# Tuning a minibinder against a bacterial single-stranded DNA-binding protein

The target is a single-stranded DNA-binding protein from Actinomycetota, or possibly one domain of it: MATRETSIPEPGPFDCNLGVLVGELSSDPRPLDLESGSVLLRYEVTVRDGDTTDTVPVVRFDPTASEASLRAGARVAVVGRVRRRFFSAGGATVSRTEVVADHVVSVRNRKRVARLLGSTLIRLEAAAG

The starting design is an 84-residue minibinder: RIVTIFLFKNGRLQRFRIELDAKKNTVTLSTDDSKEEYTLEEAAKKFKIEEELKAYRKNGKSEEGERAFFRALLRALLKAIILN

A model of the two together, with the target as the first chain:
Amino acid sequence: MATRETSIPEPGPFDCNLGVLVGELSSDPRPLDLESGSVLLRYEVTVRDGDTTDTVPVVRFDPTASEASLRAGARVAVVGRVRRRFFSAGGATVSRTEVVADHVVSVRNRKRVARLLGSTLIRLEAAAG
Amino acid sequence: RIVTIFLFKNGRLQRFRIELDAKKNTVTLSTDDSKEEYTLEEAAKKFKIEEELKAYRKNGKSEEGERAFFRALLRALLKAIILN
């Protein structure tokens, strides 16, 4: 059951869309005030797996003060949902996969990691059936 | 019992499927690239949840006990992912 393709599978209508990502912030978070009045933080999370290194865009709407205080070099755990954005570039349709985070937590923060584990387990048990 | 999450592995987002089949006495962990199958005993040793397996079996392999064991397995896996 191995796949060689680098494409991201589309979530099914009945699948659990829960993404878990652990990596290092490669840059400071970039805030953006939206016209809706919401605040968006953009993170770039670099993941190393053996010899491969990938950077995953992560967006967090209305972040907590703790999430907003994270800086480049922090090792973080991200829990959220995976989505594919489609847009036009040079007359072609392109897509980008990103994680819409519900939480972004420094792995060094034991209390927040424990809370993240607990809340994530509740979601997974609800999805498990 | 089955749970699937998305993980980044081998340069891409993959589905990571965690299955407990108590009737077959198996735990199966699979990604797009791999599949690993364990007995409950092997999984309990690997993920250090032997006490939870003992409790499940002492309580007659009930539905509640199976759910509790699966929760312990999920917790151990998530902890390994996040703290590894």

The site combines target strands, including Leu18 to Val22, with a helical stretch leading to the terminal Gly129. The binder's first strand pairs with the target's Leu18 and Val20, while its third helix lies against the helical stretch.

All structures and binding effects here are computed, and none is measured. Each round changes the binder and compares it with the reference, the leading design at that point.

## Round 1

What follows from changing isoleucine 82 to phenylalanine? Binding is predicted to weaken. In the third helix, Ile82 meets the target's Ala77 and Leu117; the ring keeps Leu117 and trades Ala77 for Val20, Val79 and Leu116. These hydrophobic contacts do not explain the setback, and the starting design remains the reference.

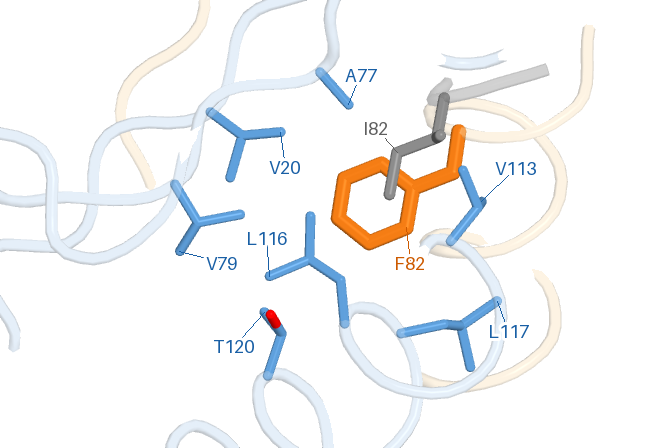
Isoleucine 82 to phenylalanine near the target's Val20, Val79 and Leu117, with the old side chain gray, the new one orange and target residues blue. In every panel, a dashed line is a polar contact in that particular model; the text goes by what most predictions agree on, which may be fewer bonds.

## Round 2

How does phenylalanine 6 to leucine fare with leucine 78 to glutamine? The pair is expected to reduce affinity sharply and is dropped. Originally, Phe6 rests against the target's Asn17 and Val82, and Leu78 against its Thr120, Leu121 and Leu124. The variant cannot be placed reliably. A polar amide may suit that greasy helix poorly, but either change could be responsible.

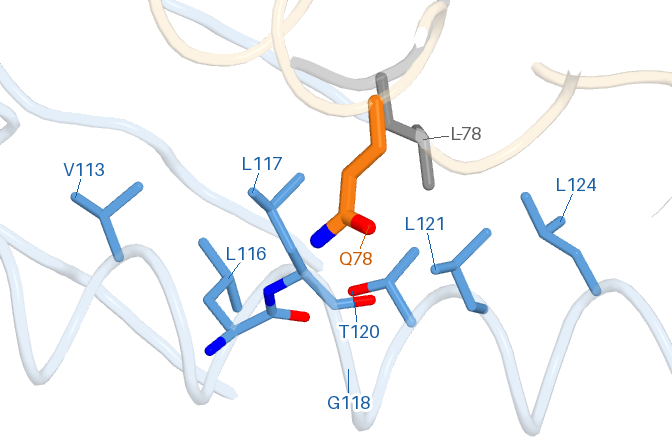
Leucine 78 to glutamine, overlaid on the earlier design's pose, near the target's Thr120, Leu121 and Leu124.

## Round 3

What happens on changing arginine 1 to histidine? This is computed to be unfavorable. Arg1, opening the first strand, hydrogen-bonds to the backbone of the target's Gly129, which histidine only grazes, perhaps because it is shorter. The binder's Leu74 gains contact with the target's Leu121, but the reference stands.

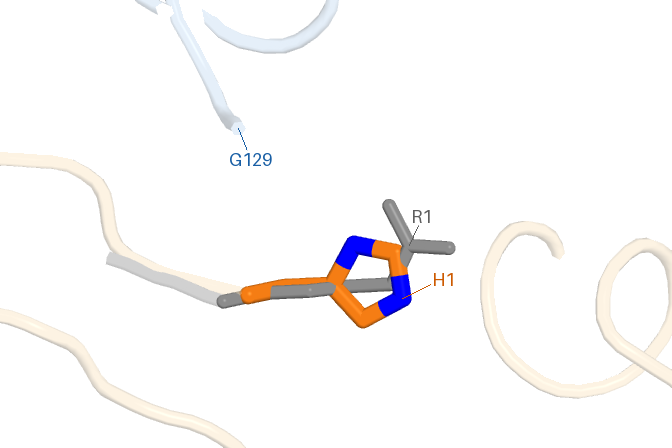
Arginine 1 to histidine beside the target's Gly129.

## Round 4

What about phenylalanine 6 to valine with arginine 71 to valine? The result is far inferior by the score and is discarded. Valine can supply neither the ring that meets the target's Asn17 and Val82 nor the charge that forms a salt bridge with its Glu125. No trustworthy pose emerges, and the two effects cannot be separated.

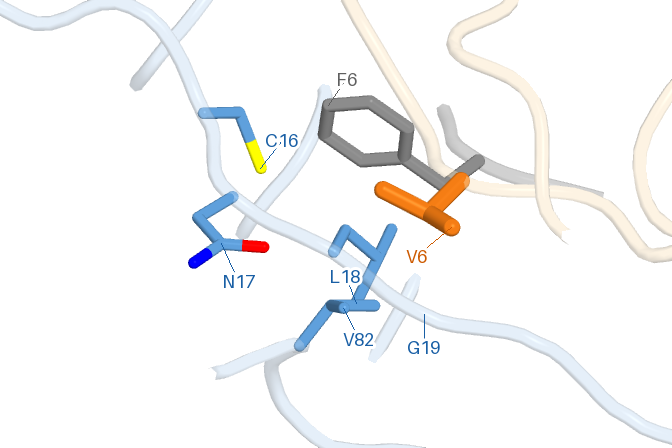
Phenylalanine 6 to valine near the target's Asn17, Leu18 and Val82.

## Round 5

How does the design respond to changing leucine 83 to tyrosine? Binding is predicted to strengthen, making this the new reference. At the end of the third helix, leucine hardly reaches the target's Val113, whereas tyrosine rests against it, plausibly thanks to its broader ring.

Elsewhere, the binder's Ile82 also reaches Val113, its Leu74 gains the target's Leu121, and its Leu78 shifts from the target's Leu124 to Leu117. Its Arg1 loses the hydrogen bond to Gly129.

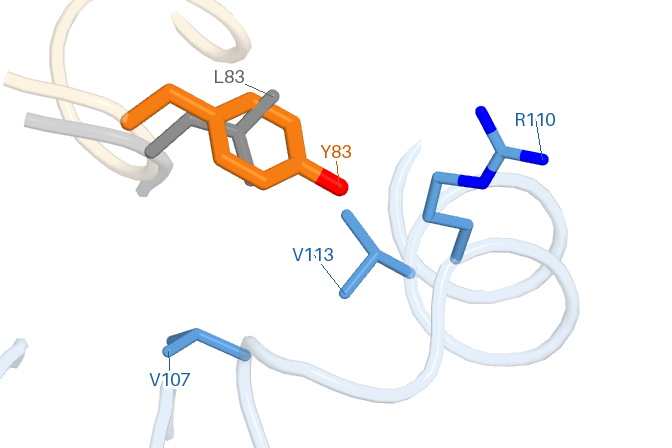
Leucine 83 to tyrosine near the target's Arg110 and Val113.

## Round 6

What is the effect of changing arginine 71 to glutamate? It is expected to hurt badly and is rejected. The third helix's salt bridge with the target's Glu125 gives way to neighboring negative charges. Lost attraction and added repulsion probably outweigh minor rearrangements elsewhere.

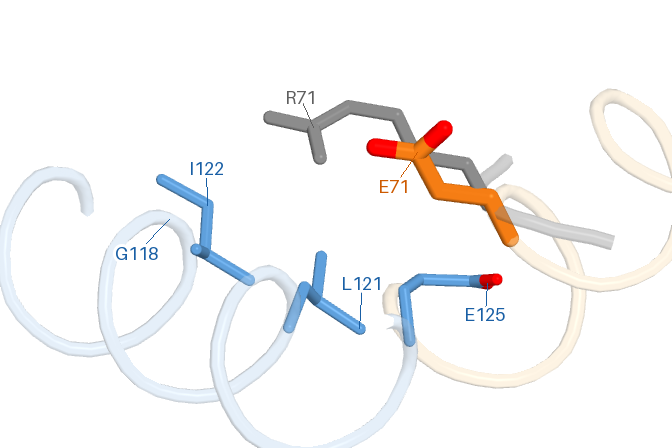
Arginine 71 to glutamate near the target's Leu121 and Glu125.

## Round 7

Where does changing phenylalanine 70 to leucine lead? It is computed to be highly unfavorable, so the reference holds. Phe70, in the third helix, only brushes the target's Ala128, yet the variant has no dependable placement. So faint a contact does not explain this; the ring might support the binder's own fold.

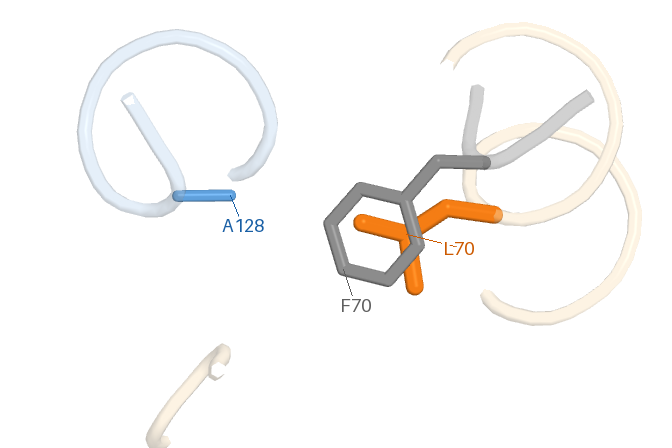
Phenylalanine 70 to leucine beside the target's Ala128.

## Round 8

What comes of pairing arginine 1 to histidine with isoleucine 82 to valine? Predicted binding weakens greatly, and neither is kept. Arg1 has no lasting target contact in this reference, while Ile82 meets the target's Ala77, Val113 and Leu117. Valine may underfill that space, but the variant's pose is uncertain and histidine was already unfavorable alone.

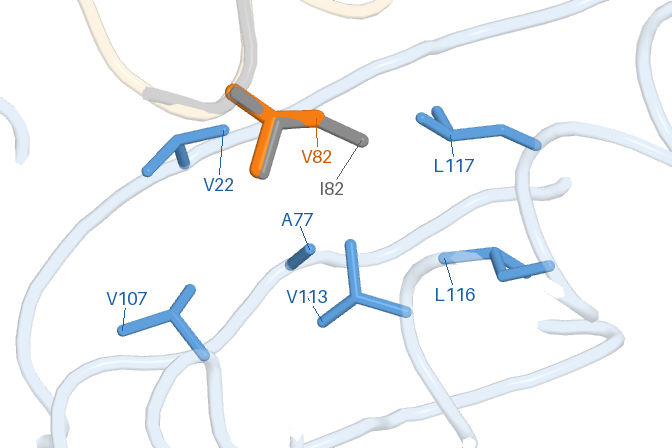
Isoleucine 82 to valine near the target's Ala77, Val113 and Leu117.

## Round 9

How do arginine 71 to tyrosine and arginine 75 to alanine perform together? They are expected to reduce affinity substantially and are set aside. Both new side chains touch the target's Leu121, and tyrosine also meets its Glu125, but the salt bridge disappears. That loss is a plausible cause, consistent with round 6, although alanine may contribute.

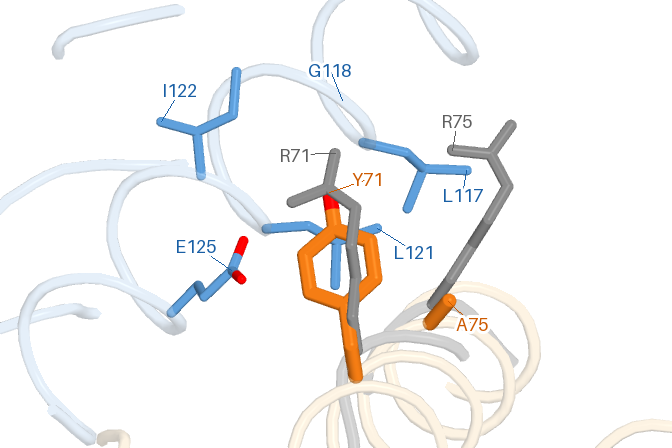
Arginine 71 to tyrosine and arginine 75 to alanine near the target's Leu121 and Glu125.

## Round 10

What does changing phenylalanine 6 to glutamate do? The variant is inferior by the score and goes no further. Backbone hydrogen bonds to the target's Leu18 and Val20 survive, but contact with its Val82 is lost. Strand pairing apparently cannot make up for the missing ring.

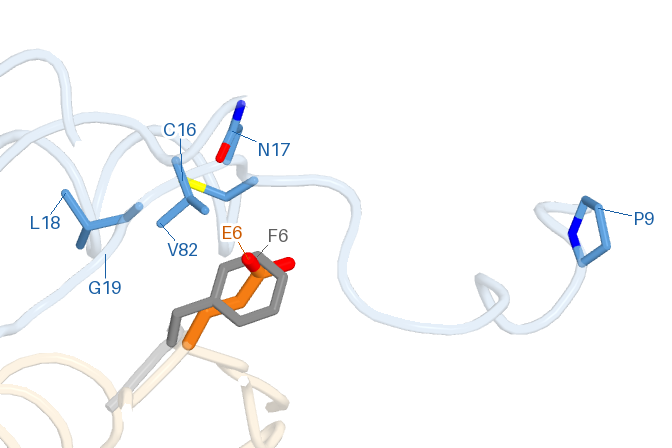
Phenylalanine 6 to glutamate near the target's Asn17, Leu18 and Val82.

## Round 11

And changing phenylalanine 8 to tyrosine? Predicted affinity is essentially unchanged, and the reference keeps Phe8. Either ring at this first-strand position contacts the target's Leu21, Val47, Asp54 and Val56, so the added hydroxyl seems tolerated without offering anything.

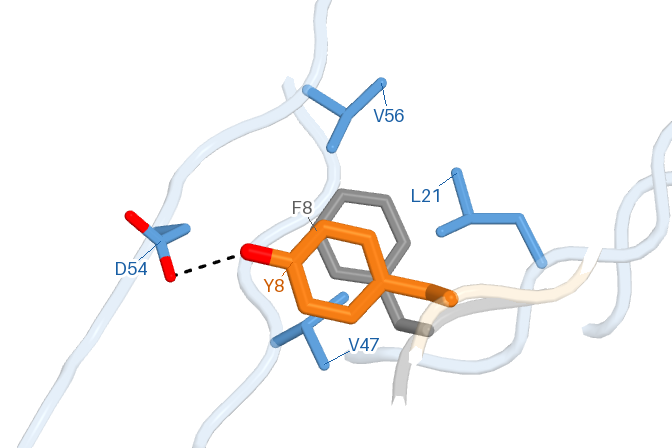
Phenylalanine 8 to tyrosine among the target's Leu21, Val47, Asp54 and Val56.

## Round 12

What results from changing arginine 67 to histidine? This third-helix change is predicted to weaken binding severely and is abandoned. Arginine skims the target's Glu125, and histidine skims its Gly129 instead. Losing positive charge near the glutamate may matter, but such marginal contacts leave the size of the effect unexplained.

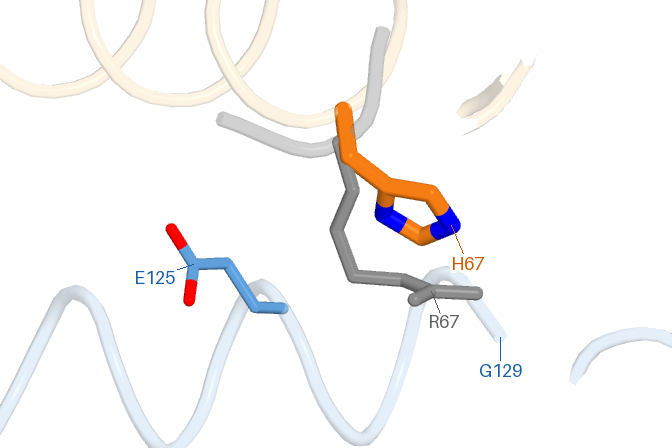
Arginine 67 to histidine near the target's Glu125 and Gly129.

## Round 13

How does leucine 7 to tyrosine combine with phenylalanine 70 to methionine? The combination is computed to be very unfavorable and is not retained. The original residues make only glancing contact with the target's Val20 and Ala128, respectively, and the variant's position is unresolved. Removing the Phe70 ring echoes round 7, but tyrosine's share is unknown.

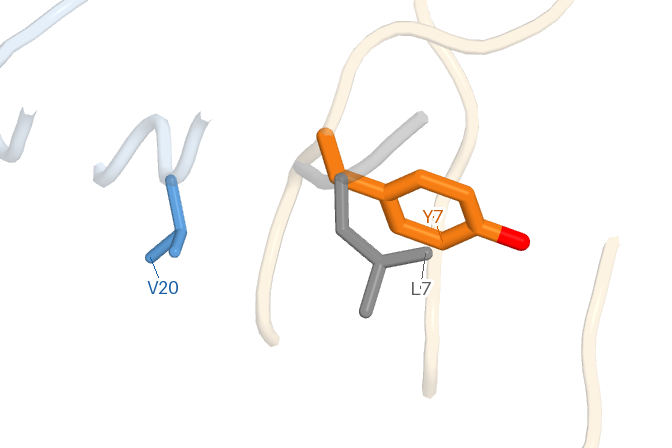
Leucine 7 to tyrosine beside the target's Val20.

## Round 14

What happens when isoleucine 5 to phenylalanine accompanies isoleucine 82 to phenylalanine? Together they are expected to enhance affinity, and both enter the reference. In the first strand, Phe5 keeps the target's Val20 and Leu124 and adds Leu18. Phe82 keeps the target's Ala77 and Leu117, exchanging Val113 for Val20, Val79 and Leu116. The binder's Gly11 also gains a backbone hydrogen bond to the target's Thr52.

The rings may jointly fill the hydrophobic space between the target's strands and helix. Neither earns sole credit: Phe5 is untested alone, and Phe82 scored worse in round 1, without Phe5 or Tyr83.

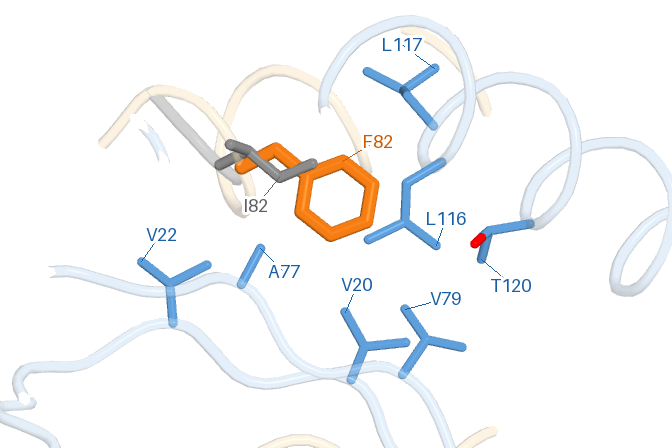
Isoleucine 82 to phenylalanine near the target's Val20, Ala77, Val79, Leu116 and Leu117.

## Round 15

What does changing phenylalanine 6 to leucine do by itself? It is expected to hurt considerably, so Phe6 stays. Leucine preserves strand pairing and contact with the target's Val82 but loses side-chain contact with its Asn17 and Leu18. The hydrogen bond to its Thr52 also vanishes. The position seems to need the ring's breadth as well as hydrophobicity.

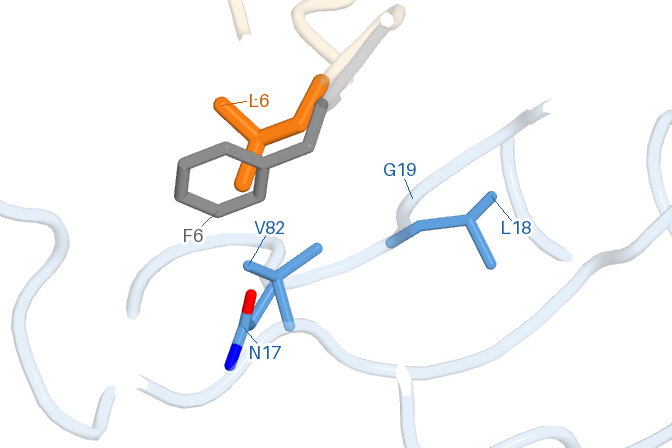
Phenylalanine 6 to leucine near the target's Asn17, Leu18 and Val82.

## Round 16

What if phenylalanine 6 to leucine comes with serine 34 to glutamine? This variant is much inferior by the score, leaving the reference intact. Position 34, in the fourth strand, makes no persistent target contact either way. Leucine repeats the losses of round 15 and probably accounts for the result.

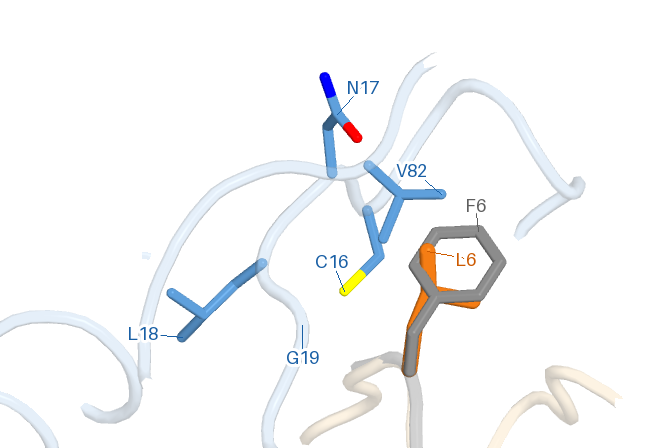
Phenylalanine 6 to leucine beside the target's Cys16, Asn17, Leu18 and Val82.

## Round 17

How does changing arginine 1 to methionine turn out? It is computed to be favorable and joins the reference. Arginine now scarcely meets the target's Gly129, while methionine lies against it, and the binder's Thr4 gains contact with the target's Asp15. A flexible, unbranched, neutral side chain may fit this chain end better than arginine or histidine.

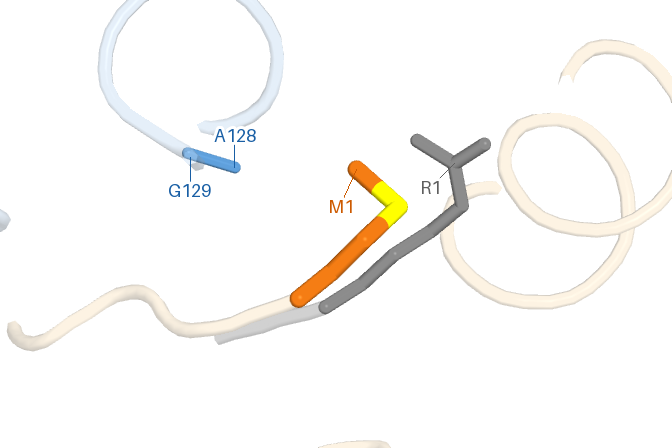
Arginine 1 to methionine near the target's Ala128 and Gly129.

## Round 18

What is the consequence of changing valine 3 to alanine? Predicted binding stays about level, and Val3 is retained. Valine, in the first strand, contacts the target's Leu124, Ala127 and Ala128; alanine only brushes Leu124 and Ala128. The binder's Thr4 also loses backbone pairing with the target's Cys16, while its Leu13 gains the target's Val82, which may partly compensate.

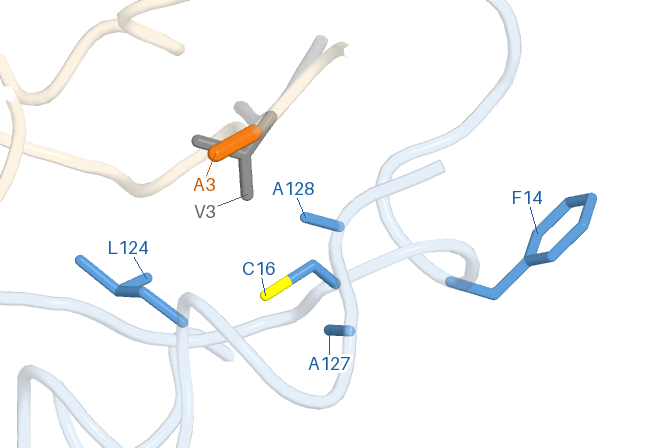
Valine 3 to alanine near the target's Leu124, Ala127 and Ala128.

## The final design

The best design comes from round 17 and carries Met1, Phe5, Phe82 and Tyr83. It is far superior to the start by the score, with a confidently predicted interface.

Its sequence is: MIVTFFLFKNGRLQRFRIELDAKKNTVTLSTDDSKEEYTLEEAAKKFKIEEELKAYRKNGKSEEGERAFFRALLRALLKAIFYN

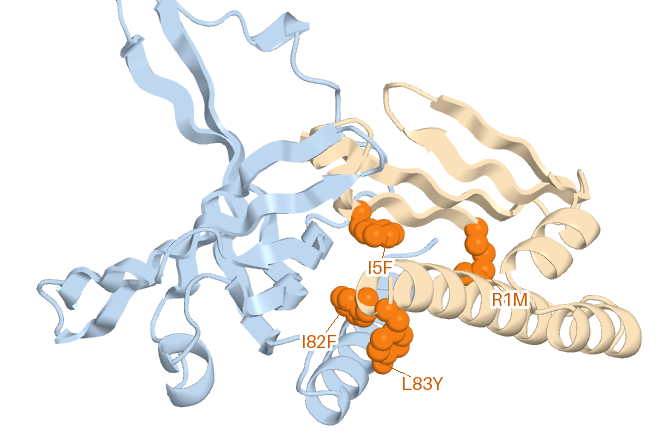
The final complex, with the target pale blue, the binder pale orange and side chains that differ from the start as orange spheres.

## What this target wants from a binder

The predictions favor a first strand paired with the target's backbone, with Phe6 covering the target's Asn17, Leu18 and Val82. They favor hydrophobic bulk between the target's strands and helix, supplied by Phe5 and Phe82 together, with Leu78 alongside. Tyr83 suits the target's Val113, Met1 its Gly129, and positively charged Arg71 its Glu125.

Position 8 tolerates phenylalanine or tyrosine, and position 3 valine or alanine. The predictions argue against removing the rings at 6 or 70, putting negative charge at 71, or placing histidine at 1 or 67. Phe70 and Arg67 appear worth keeping even where their contacts look faint, and a larger residue at 82 is best judged together with its neighbors.